# Side-chain preferences of a minibinder against a kinase association domain

A tyrosine flanked by two phenylalanines gave the binding site its most distinctive feature, a strongly aromatic stretch of helix. It belonged to the target, a protein containing a calcium/calmodulin-dependent protein kinase II association domain.

Target sequence: MKHLVLMCFFVFVLNHSTSEKVDQRAQKQEILHVTEQLLDAISCRDFENYTALCDPQLTAFEPEALGNLVRGIKFHKFYFDNASGSDGKVMNTHILNPHVHLLGEDAAYIAYTRLTQYVDKHGQFHTQQSEETRIWQRKGDPFKWQQLHFHRSSPNK

Starting minibinder, 63 residues: MKLLGVSTQTREIYSEIDGKVYEITIRLELYDDGEDEFEEVTIENVKDADGNDVTNEVIFPFA

The predicted pose of the binder on its target:
């Protein structure tokens, strides 16, 4: 009786711990996946999908804002609407060394190096590197992940 | 919502996409919505090294 009860308790503790670790791994994969979807929308200049992955009150720091906090989506629309995209094509986008940190059940941040390969109008390859942190929260109806904030910096001076 | 002020900032930025330097001018609008003050940031224009307006032609890796 005592031996059997101890074995049942041990199995229960193991299963609970294993299920919790699987849930955390799955949720971290969700964050990586939505980040990949966001970067794909950027690469394809798909403003509709980009906006769908963002909180309407998104904030950001990025170099082109010259150190000013960006609020909303309007600043980023410049990239998606710019006709100059006729001579620049994204060939590849890579997330390097991603780190996902869960902040309870419904929020997370991801930090990584972004590497983007372009082809210019002369057929030459160029590589853009940036360091990025993005903050995600799942909420709303439908209940989905939305980007709340990001910081993008460049190693170039 | 009440517009409190407008300013601009201009700086040269190097583009890794084409290896060129551009002059970016941003527009900053300060608003008060009765609860918070906040700034709206937009790109006003972009000029190339020769001073040509390339705002609708330039490629930057945003977002």
């Amino acid at each position: 009786m005592k031996h059997l009860v101890l074995m049942c308790f041990f199995v229960f503790v193991l299963n609970h711990s294993t299920s919790e670790k699987v849930d955390q791994r799955a949720q971290k994969q969700e964050i990586l996946h939505v980040t990949e979807q966001l970067l794909d929308a950027i690469s394809c200049r798909d403003f509709e999908n980009y906006t769908a992955l963002c909180d309407p009150q998104l904030t950001a720091f990025e170099p082109e804002a010259l150190g000013n906090l960006v609020r909303g989506i309007k600043f980023h629309k410049f990239y998606f609407d710019n006709a100059s995209g006729s001579d620049g094509k994204v060939m590849n986008t890579h997330i390097l060394n991603p780190h996902v940190h869960l902040l309870g059940e419904d929020a997370a941040y991801i930090a990584y190096t972004r590497l983007t390969q372009y082809v210019d109008k002369h057929g030459q390859f160029h590589t853009q590197q940036s360091e990025e942190t993005r903050i995600w929260q799942r909420k709303g109806d439908p209940f989905k992940w939305q980007q709340l904030h990001f910081h993008r910096s460049s190693p170039n001076k | 919502m009440k517009l409190l002020g407008v300013s601009t900032q201009t700086r040269e930025i190097y583009s890794e996409i084409d290896g060129k330097v551009y002059e970016i001018t941003i527009r900053l609008e300060l608003y008060d919505d009765g609860e918070d003050e906040f700034e709206e940031v937009t790109i006003e224009n972009v000029k190339d090294a020769d001073g040509n307006d390339v705002t609708n032609e330039v490629i930057f890796p945003f977002a």

All structures and effects on binding described here came from computational prediction, and none was measured experimentally. Each variant was made from, and compared with, the incumbent, the best design so far. Because mutations came in groups, no single one could be assigned an outcome. Residues are the binder's unless attributed to the target.

## p.Phe38Tyr/Glu57Ser/Phe60Tyr

This variant ranked worse than the starting design. Tyr38 kept the contact with target Arg71, and Ser57 remained peripheral. Loop residue 60 shifted from target Glu64 to target Phe78 and Tyr79, while Thr55 and Val58 lost their backbone hydrogen bonds to target Asn82, suggesting a less secure loop.

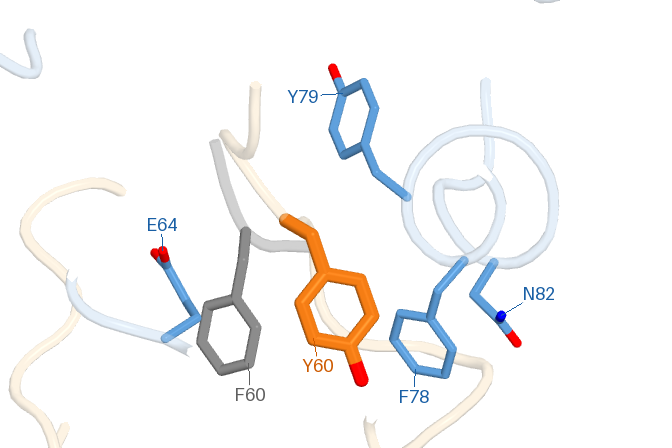
The p.Phe60Tyr mutation, with the old side chain in gray, the new in orange, and target Glu64, Phe78, Tyr79 and Asn82 in blue. In every panel, a dashed line is a polar contact in that particular model; the description keeps to bonds found in a majority of the models.

## p.Ile13Leu/Ile26Val/Glu39Phe

Predicted to bind more tightly, this variant became the incumbent. Leu13, on the first strand, still met target Glu64 and Leu66, and Val26, on the second, still met target Ala65 and Leu66. Phe39 only grazed target Arg71, while Pro61 gained contact with target Tyr118. These modest differences did not clearly explain the gain, although the reshaped aliphatic pair may have fitted better.

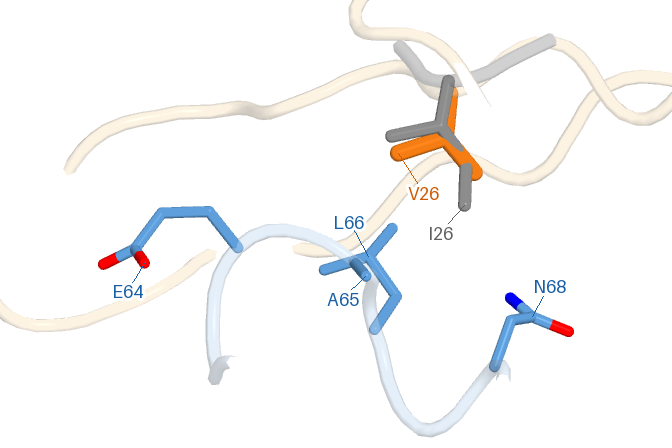
The p.Ile26Val mutation beside target Glu64, Ala65, Leu66 and Asn68.

## p.Gln9His/Glu16Leu/Ala63Arg

These mutations ranked far worse, and no reliable binding pose emerged. In the incumbent, Gln9 hydrogen-bonded to target Asn68, and the C-terminal Ala63 nestled among target Ile42, Tyr50, Tyr79 and Phe80. A long, charged arginine probably suited that largely hydrophobic pocket poorly.

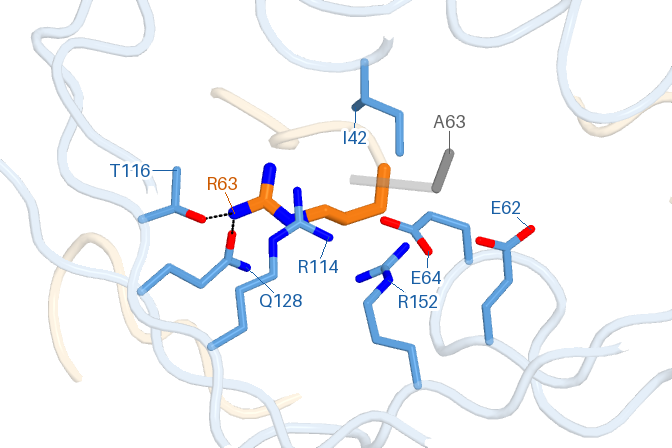
The p.Ala63Arg mutation with target Ile42, Glu62, Arg114 and Arg152.

## p.Glu16Arg/Ile59Val/Ala63Ser

Weaker binding was predicted for this combination. Arg16 gained a hydrogen bond to the backbone of target Pro155, and Ser63 one to target His76. However, residue 63 lost target Tyr79 and Phe80, and the shortened residue 59 lost target Tyr118. The new polar contacts apparently did not repay the lost packing.

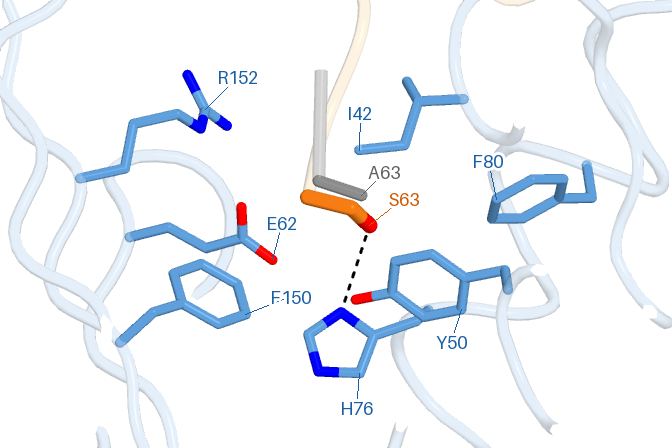
The p.Ala63Ser mutation among target Ile42, Tyr50, His76 and Phe80.

## p.Ile17Ser/Val26Ile/Val41Thr

The variant ranked far below the incumbent. Loop residue Ser17 hydrogen-bonded to target Tyr118 but gave up isoleucine's packing against target His126. The restored Ile26 reached target Phe75, against which Thr41 also rested. Placing hydroxyl groups where hydrocarbon had covered aromatic rings may have been costly.

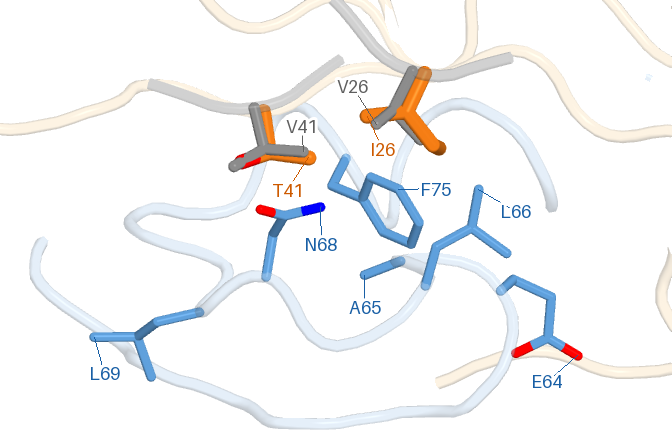
The p.Val26Ile/Val41Thr pair near target Ala65, Leu66 and Phe75.

## p.Gly19Asp/Val41Thr/Val58Ile

This design was predicted to bind more weakly. Residue 19 stayed off the interface, and Thr41, on the third strand, retained target Phe75. Val58 had touched target Phe78 and made a backbone hydrogen bond to target Asn82. Ile58 did neither here, which possibly loosened the loop.

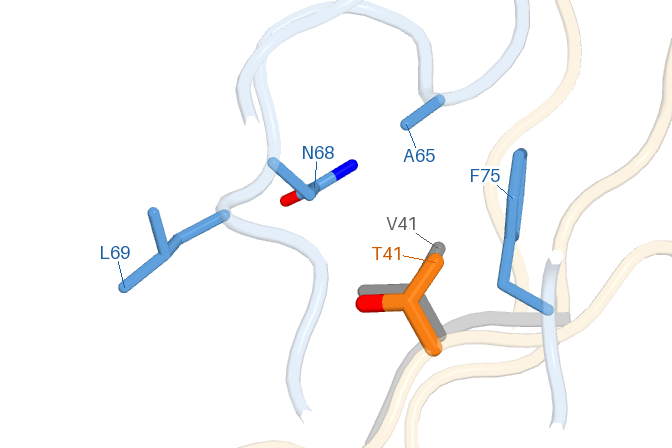
The p.Val41Thr mutation beside target Asn68, Leu69 and Phe75.

## p.Val26Asn/Leu28Phe/Phe62Tyr

A far worse ranking followed these mutations. Asn26 added a hydrogen bond to the backbone of target Glu64, Tyr62 added one to target Gln128, and Phe28 stayed against target Asn68. Meanwhile, Leu13 lost target Leu66 and Pro61 lost target Tyr118. Polar groups must shed water on burial, a cost the new bonds may not have covered.

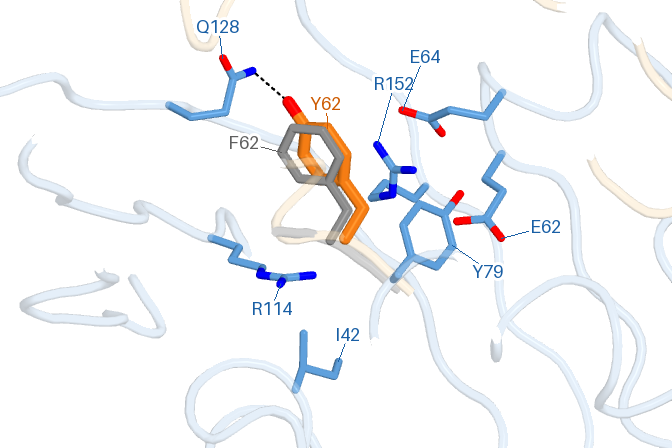
The p.Phe62Tyr mutation among target Glu64, Tyr79, Gln128 and Arg152.

## p.Val26Pro/Thr42Leu/Asn56Leu

This variant ranked far worse and could not be placed on the target with confidence. Val26 had rested on target Ala65 and Leu66, and Thr42 on target Lys74. Proline lacks the amide hydrogen used in strand pairing, so it may have distorted the sheet.

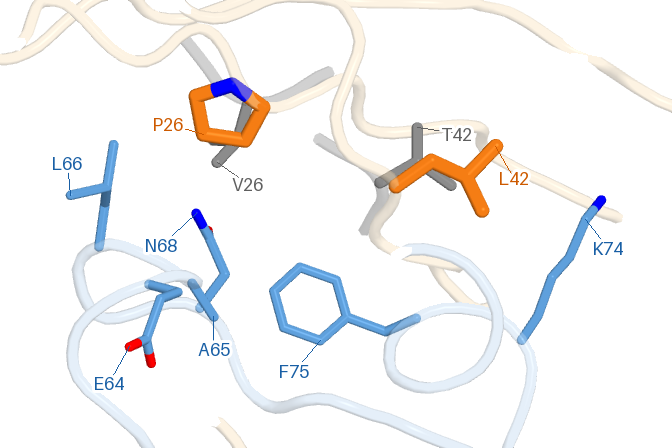
The p.Val26Pro/Thr42Leu pair with target Ala65, Leu66 and Lys74.

## p.Leu28Ser/Val41Met/Pro61Arg/Phe62Lys

Predicted binding was much weaker, and the pose was uncertain. Pro61 had lain against target Tyr118, and Phe62 against target Tyr79, Gln128 and Arg152. Replacing both rings with flexible cations near target Arg114 and Arg152 plausibly traded packing for repulsion.

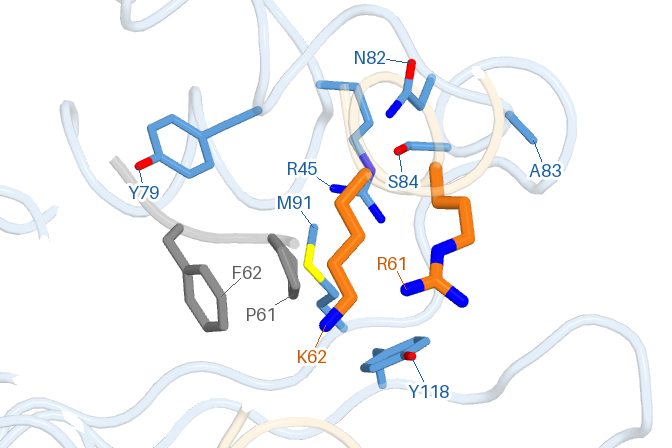
The p.Pro61Arg/Phe62Lys pair, laid onto the incumbent's pose, with target Arg45, Tyr79, Met91 and Tyr118.

## p.Gln9Met/Leu13Thr/Asn56Asp

Together these mutations ranked worse. Met9 exchanged a hydrogen bond to target Asn68 for contact with target Leu66. Thr13 lost target Glu64 and only brushed target Leu66, while Asp56 remained marginal. Threonine was probably too short to stand in for leucine.

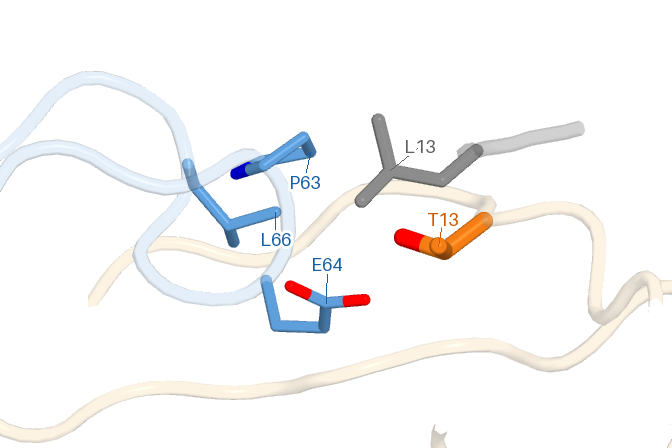
The p.Leu13Thr mutation beside target Pro63, Glu64 and Leu66.

## p.Leu13Ala/Glu16Arg/Asn56Phe/Ala63Ile

The ranking fell sharply, and the prediction gave no dependable pose. Ala13 lacked most of the side chain that had covered target Glu64 and Leu66. Ile63, although hydrophobic, may have been too bulky for the pocket at target Ile42 and Tyr50.

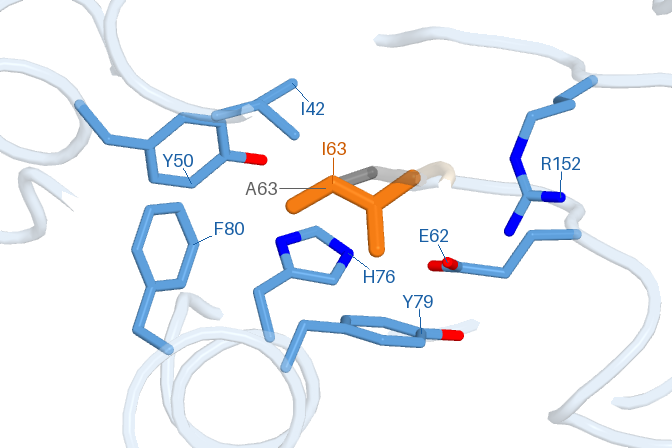
The p.Ala63Ile mutation with target Ile42, Tyr50, Tyr79 and Phe80.

## p.Leu13Val/Tyr14Leu/Phe60Leu/Phe62Glu

This variant was predicted to bind much more weakly. Glu62 formed salt bridges with target Arg45 and Arg114 but abandoned phenylalanine's packing partners. Leu60 lost target Phe78 and Tyr79, and Val13 scarcely reached target Leu66. Complementary charge seemed unable to offset so much lost nonpolar contact.

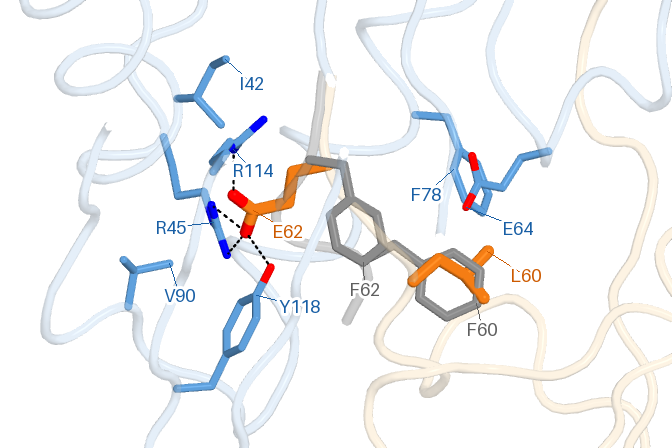
The p.Phe60Leu/Phe62Glu pair with target Arg45, Glu64, Phe78 and Arg114.

## p.Thr10Ile/Val58Ile/Phe62Met/Ala63Pro

Against the incumbent, this set ranked far worse. Pro63 kept the pocket and added target Phe150, and Ile58 preserved valine's contacts. Met62, however, held only target Tyr79, and Leu13 slipped off target Leu66. These losses, or proline's backbone constraint, may have outweighed the fuller pocket.

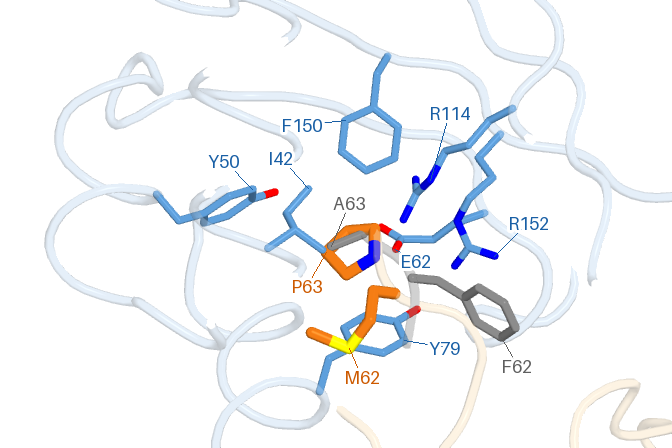
The p.Phe62Met/Ala63Pro pair among target Ile42, Tyr50, Tyr79 and Phe150.

## p.Thr10Ser/Ile17Phe/Val21Glu/Glu57Asp

Tighter binding was predicted, and all four mutations passed into the new incumbent. Where Ile17 had contacted target Tyr118, His126 and Gln128, Phe17 lay against target Lys89 and Tyr118, and its backbone hydrogen bond moved from target His126 to Tyr118. An aromatic ring can pair favorably with both lysine and tyrosine. Since the other mutated residues made little or no contact, Phe17 was the likeliest contributor, though unproven.

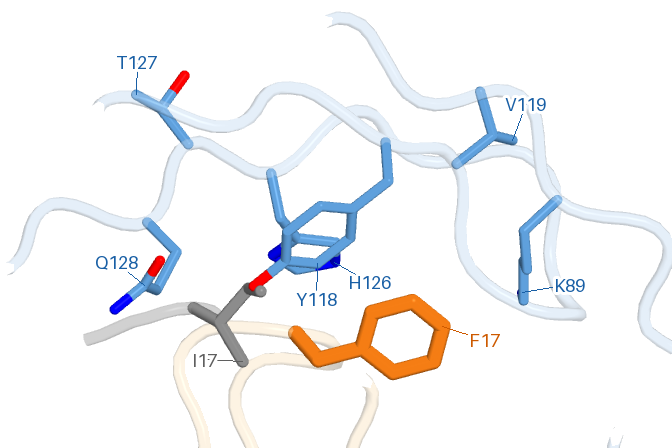
The p.Ile17Phe mutation beside target Lys89, Tyr118, His126 and Gln128.

## p.Phe17Ile/Val58Ser/Phe60Met

This combination ranked far worse than the new incumbent. Reverting to Ile17 forfeited target Lys89, Ser58 lost the backbone hydrogen bond to target Asn82, and Met60 released target Phe78 and Tyr79. Like leucine earlier, methionine appeared unable to replace the ring at position 60.

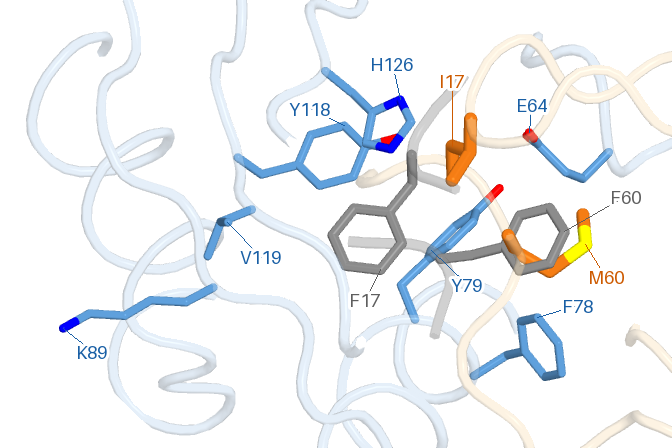
The p.Phe17Ile/Phe60Met pair with target Phe78, Tyr79, Lys89 and Tyr118.

## p.Gln9Arg/Ser10Ala/Arg11Gln/Phe62Tyr

The variant was expected to bind far more weakly. Arg9 lost the hydrogen bond to target Asn68, although Gln11 kept target Leu66. Tyr62 met target Glu64 and Tyr79 but left target Arg114, Gln128 and Arg152, again suggesting that an added hydroxyl was poorly accommodated there.

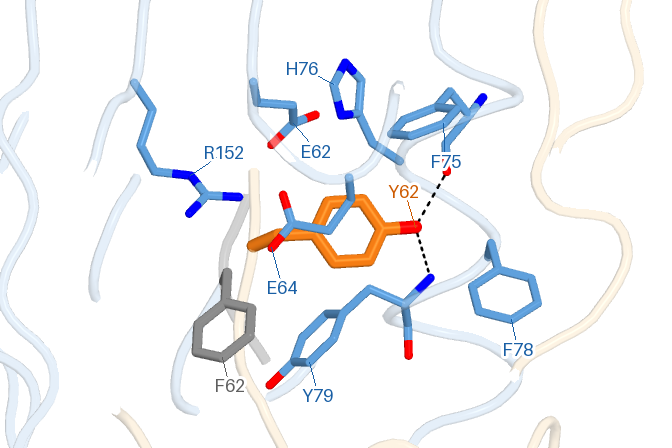
The p.Phe62Tyr mutation near target Glu64, Tyr79 and Arg152.

## p.Glu16His/Leu28Met/Phe38Val

These mutations brought a large drop in rank. His16 lost the backbone hydrogen bond to target Tyr118, while Met28 retained target Asn68. Val38 no longer reached target Arg71, whose flat, charged end can favor an aromatic partner. Phe60 also parted from target Phe78 and Tyr79, so the disturbance apparently spread.

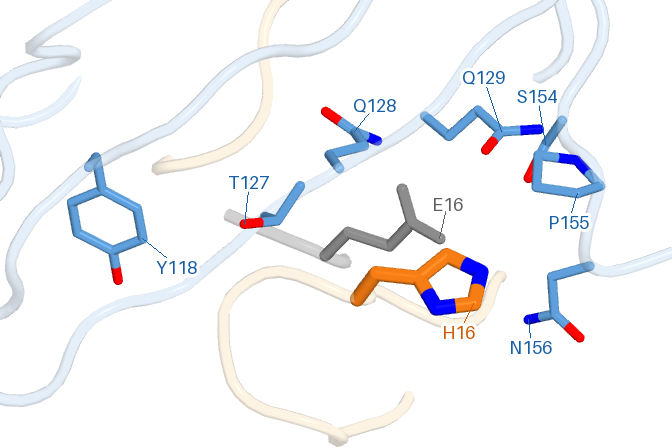
The p.Glu16His mutation beside target Tyr118, Gln128 and Asn156.

## p.Phe17Leu/Gly19Asn/Ile24Ser

This design ranked far worse and yielded no trustworthy pose. It removed both the ring that had met target Lys89 and Tyr118 and the second-strand isoleucine that had touched target Glu64. Gly19 had made no steady contact, but its flexibility may have helped the fold.

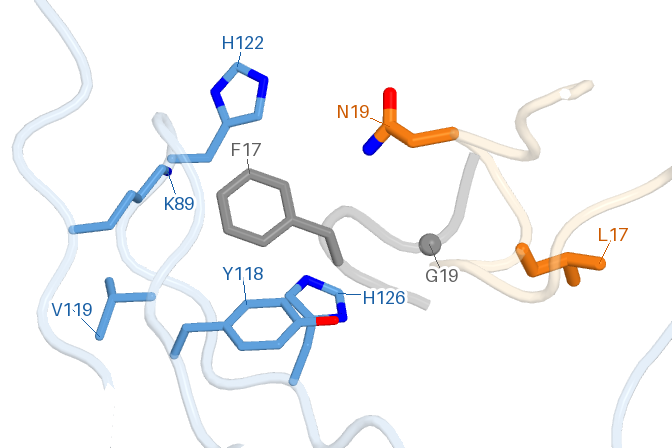
The p.Phe17Leu/Gly19Asn pair, laid onto the incumbent's pose, with target Lys89, Tyr118 and His126.

## p.Tyr14Trp/Leu28His/Ile43Trp/Phe62Met

The prediction was for weaker binding. His28 hydrogen-bonded to target Asn68, and Trp43 added target Glu64 and Tyr79 to isoleucine's contacts with target Phe75 and Phe78. Yet Met62 lost target Tyr79, Leu13 lost target Leu66, and Val26 lost target Ala65. The large Trp43 may have gained its contacts by displacing other side chains.

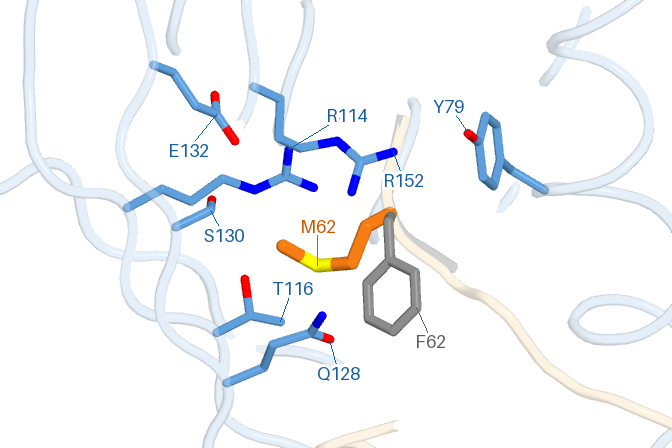
The p.Phe62Met mutation among target Tyr79, Arg114, Gln128 and Arg152.

## The accumulated mutations

The best design carried p.Thr10Ser/Ile13Leu/Ile17Phe/Val21Glu/Ile26Val/Glu39Phe/Glu57Asp. It ranked far better than the start, and its interface was predicted with confidence.

Final sequence: MKLLGVSTQSRELYSEFDGKEYEITVRLELYDDGEDEFFEVTIENVKDADGNDVTNDVIFPFA

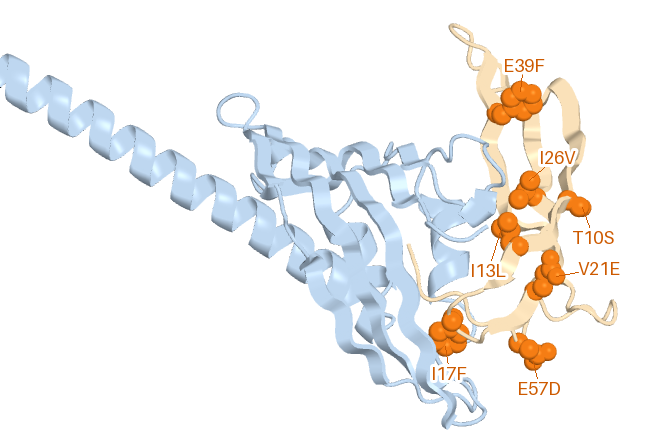
The final complex, with the target in pale blue, the binder in pale orange, and side chains differing from the start as orange spheres.

Although no mutation was tested alone, the predictions consistently favored a C-terminal loop with two phenylalanines and a small last residue. Phe60 covered target Glu64, Phe78 and Tyr79, Phe62 met target Tyr79, Gln128 and Arg152, and Ala63 occupied the pocket of target Ile42, Tyr50, Tyr79 and Phe80. Backbone hydrogen bonds tied this loop to target Asn82, Arg114 and Arg134.

Elsewhere, they favored aromatic rings at position 17, against target Lys89 and Tyr118, and at 38, against target Arg71. Aliphatic side chains suited the sheet, with Leu13 and Val26 around target Leu66 and Val41 and Ile43 on target Phe75, while Gln9 hydrogen-bonded to target Asn68. The predictions disfavored variants that enlarged residue 63, replaced either C-terminal phenylalanine even with tyrosine, shortened Leu13, put proline at 26, or gained hydrogen bonds and salt bridges at the expense of nonpolar packing.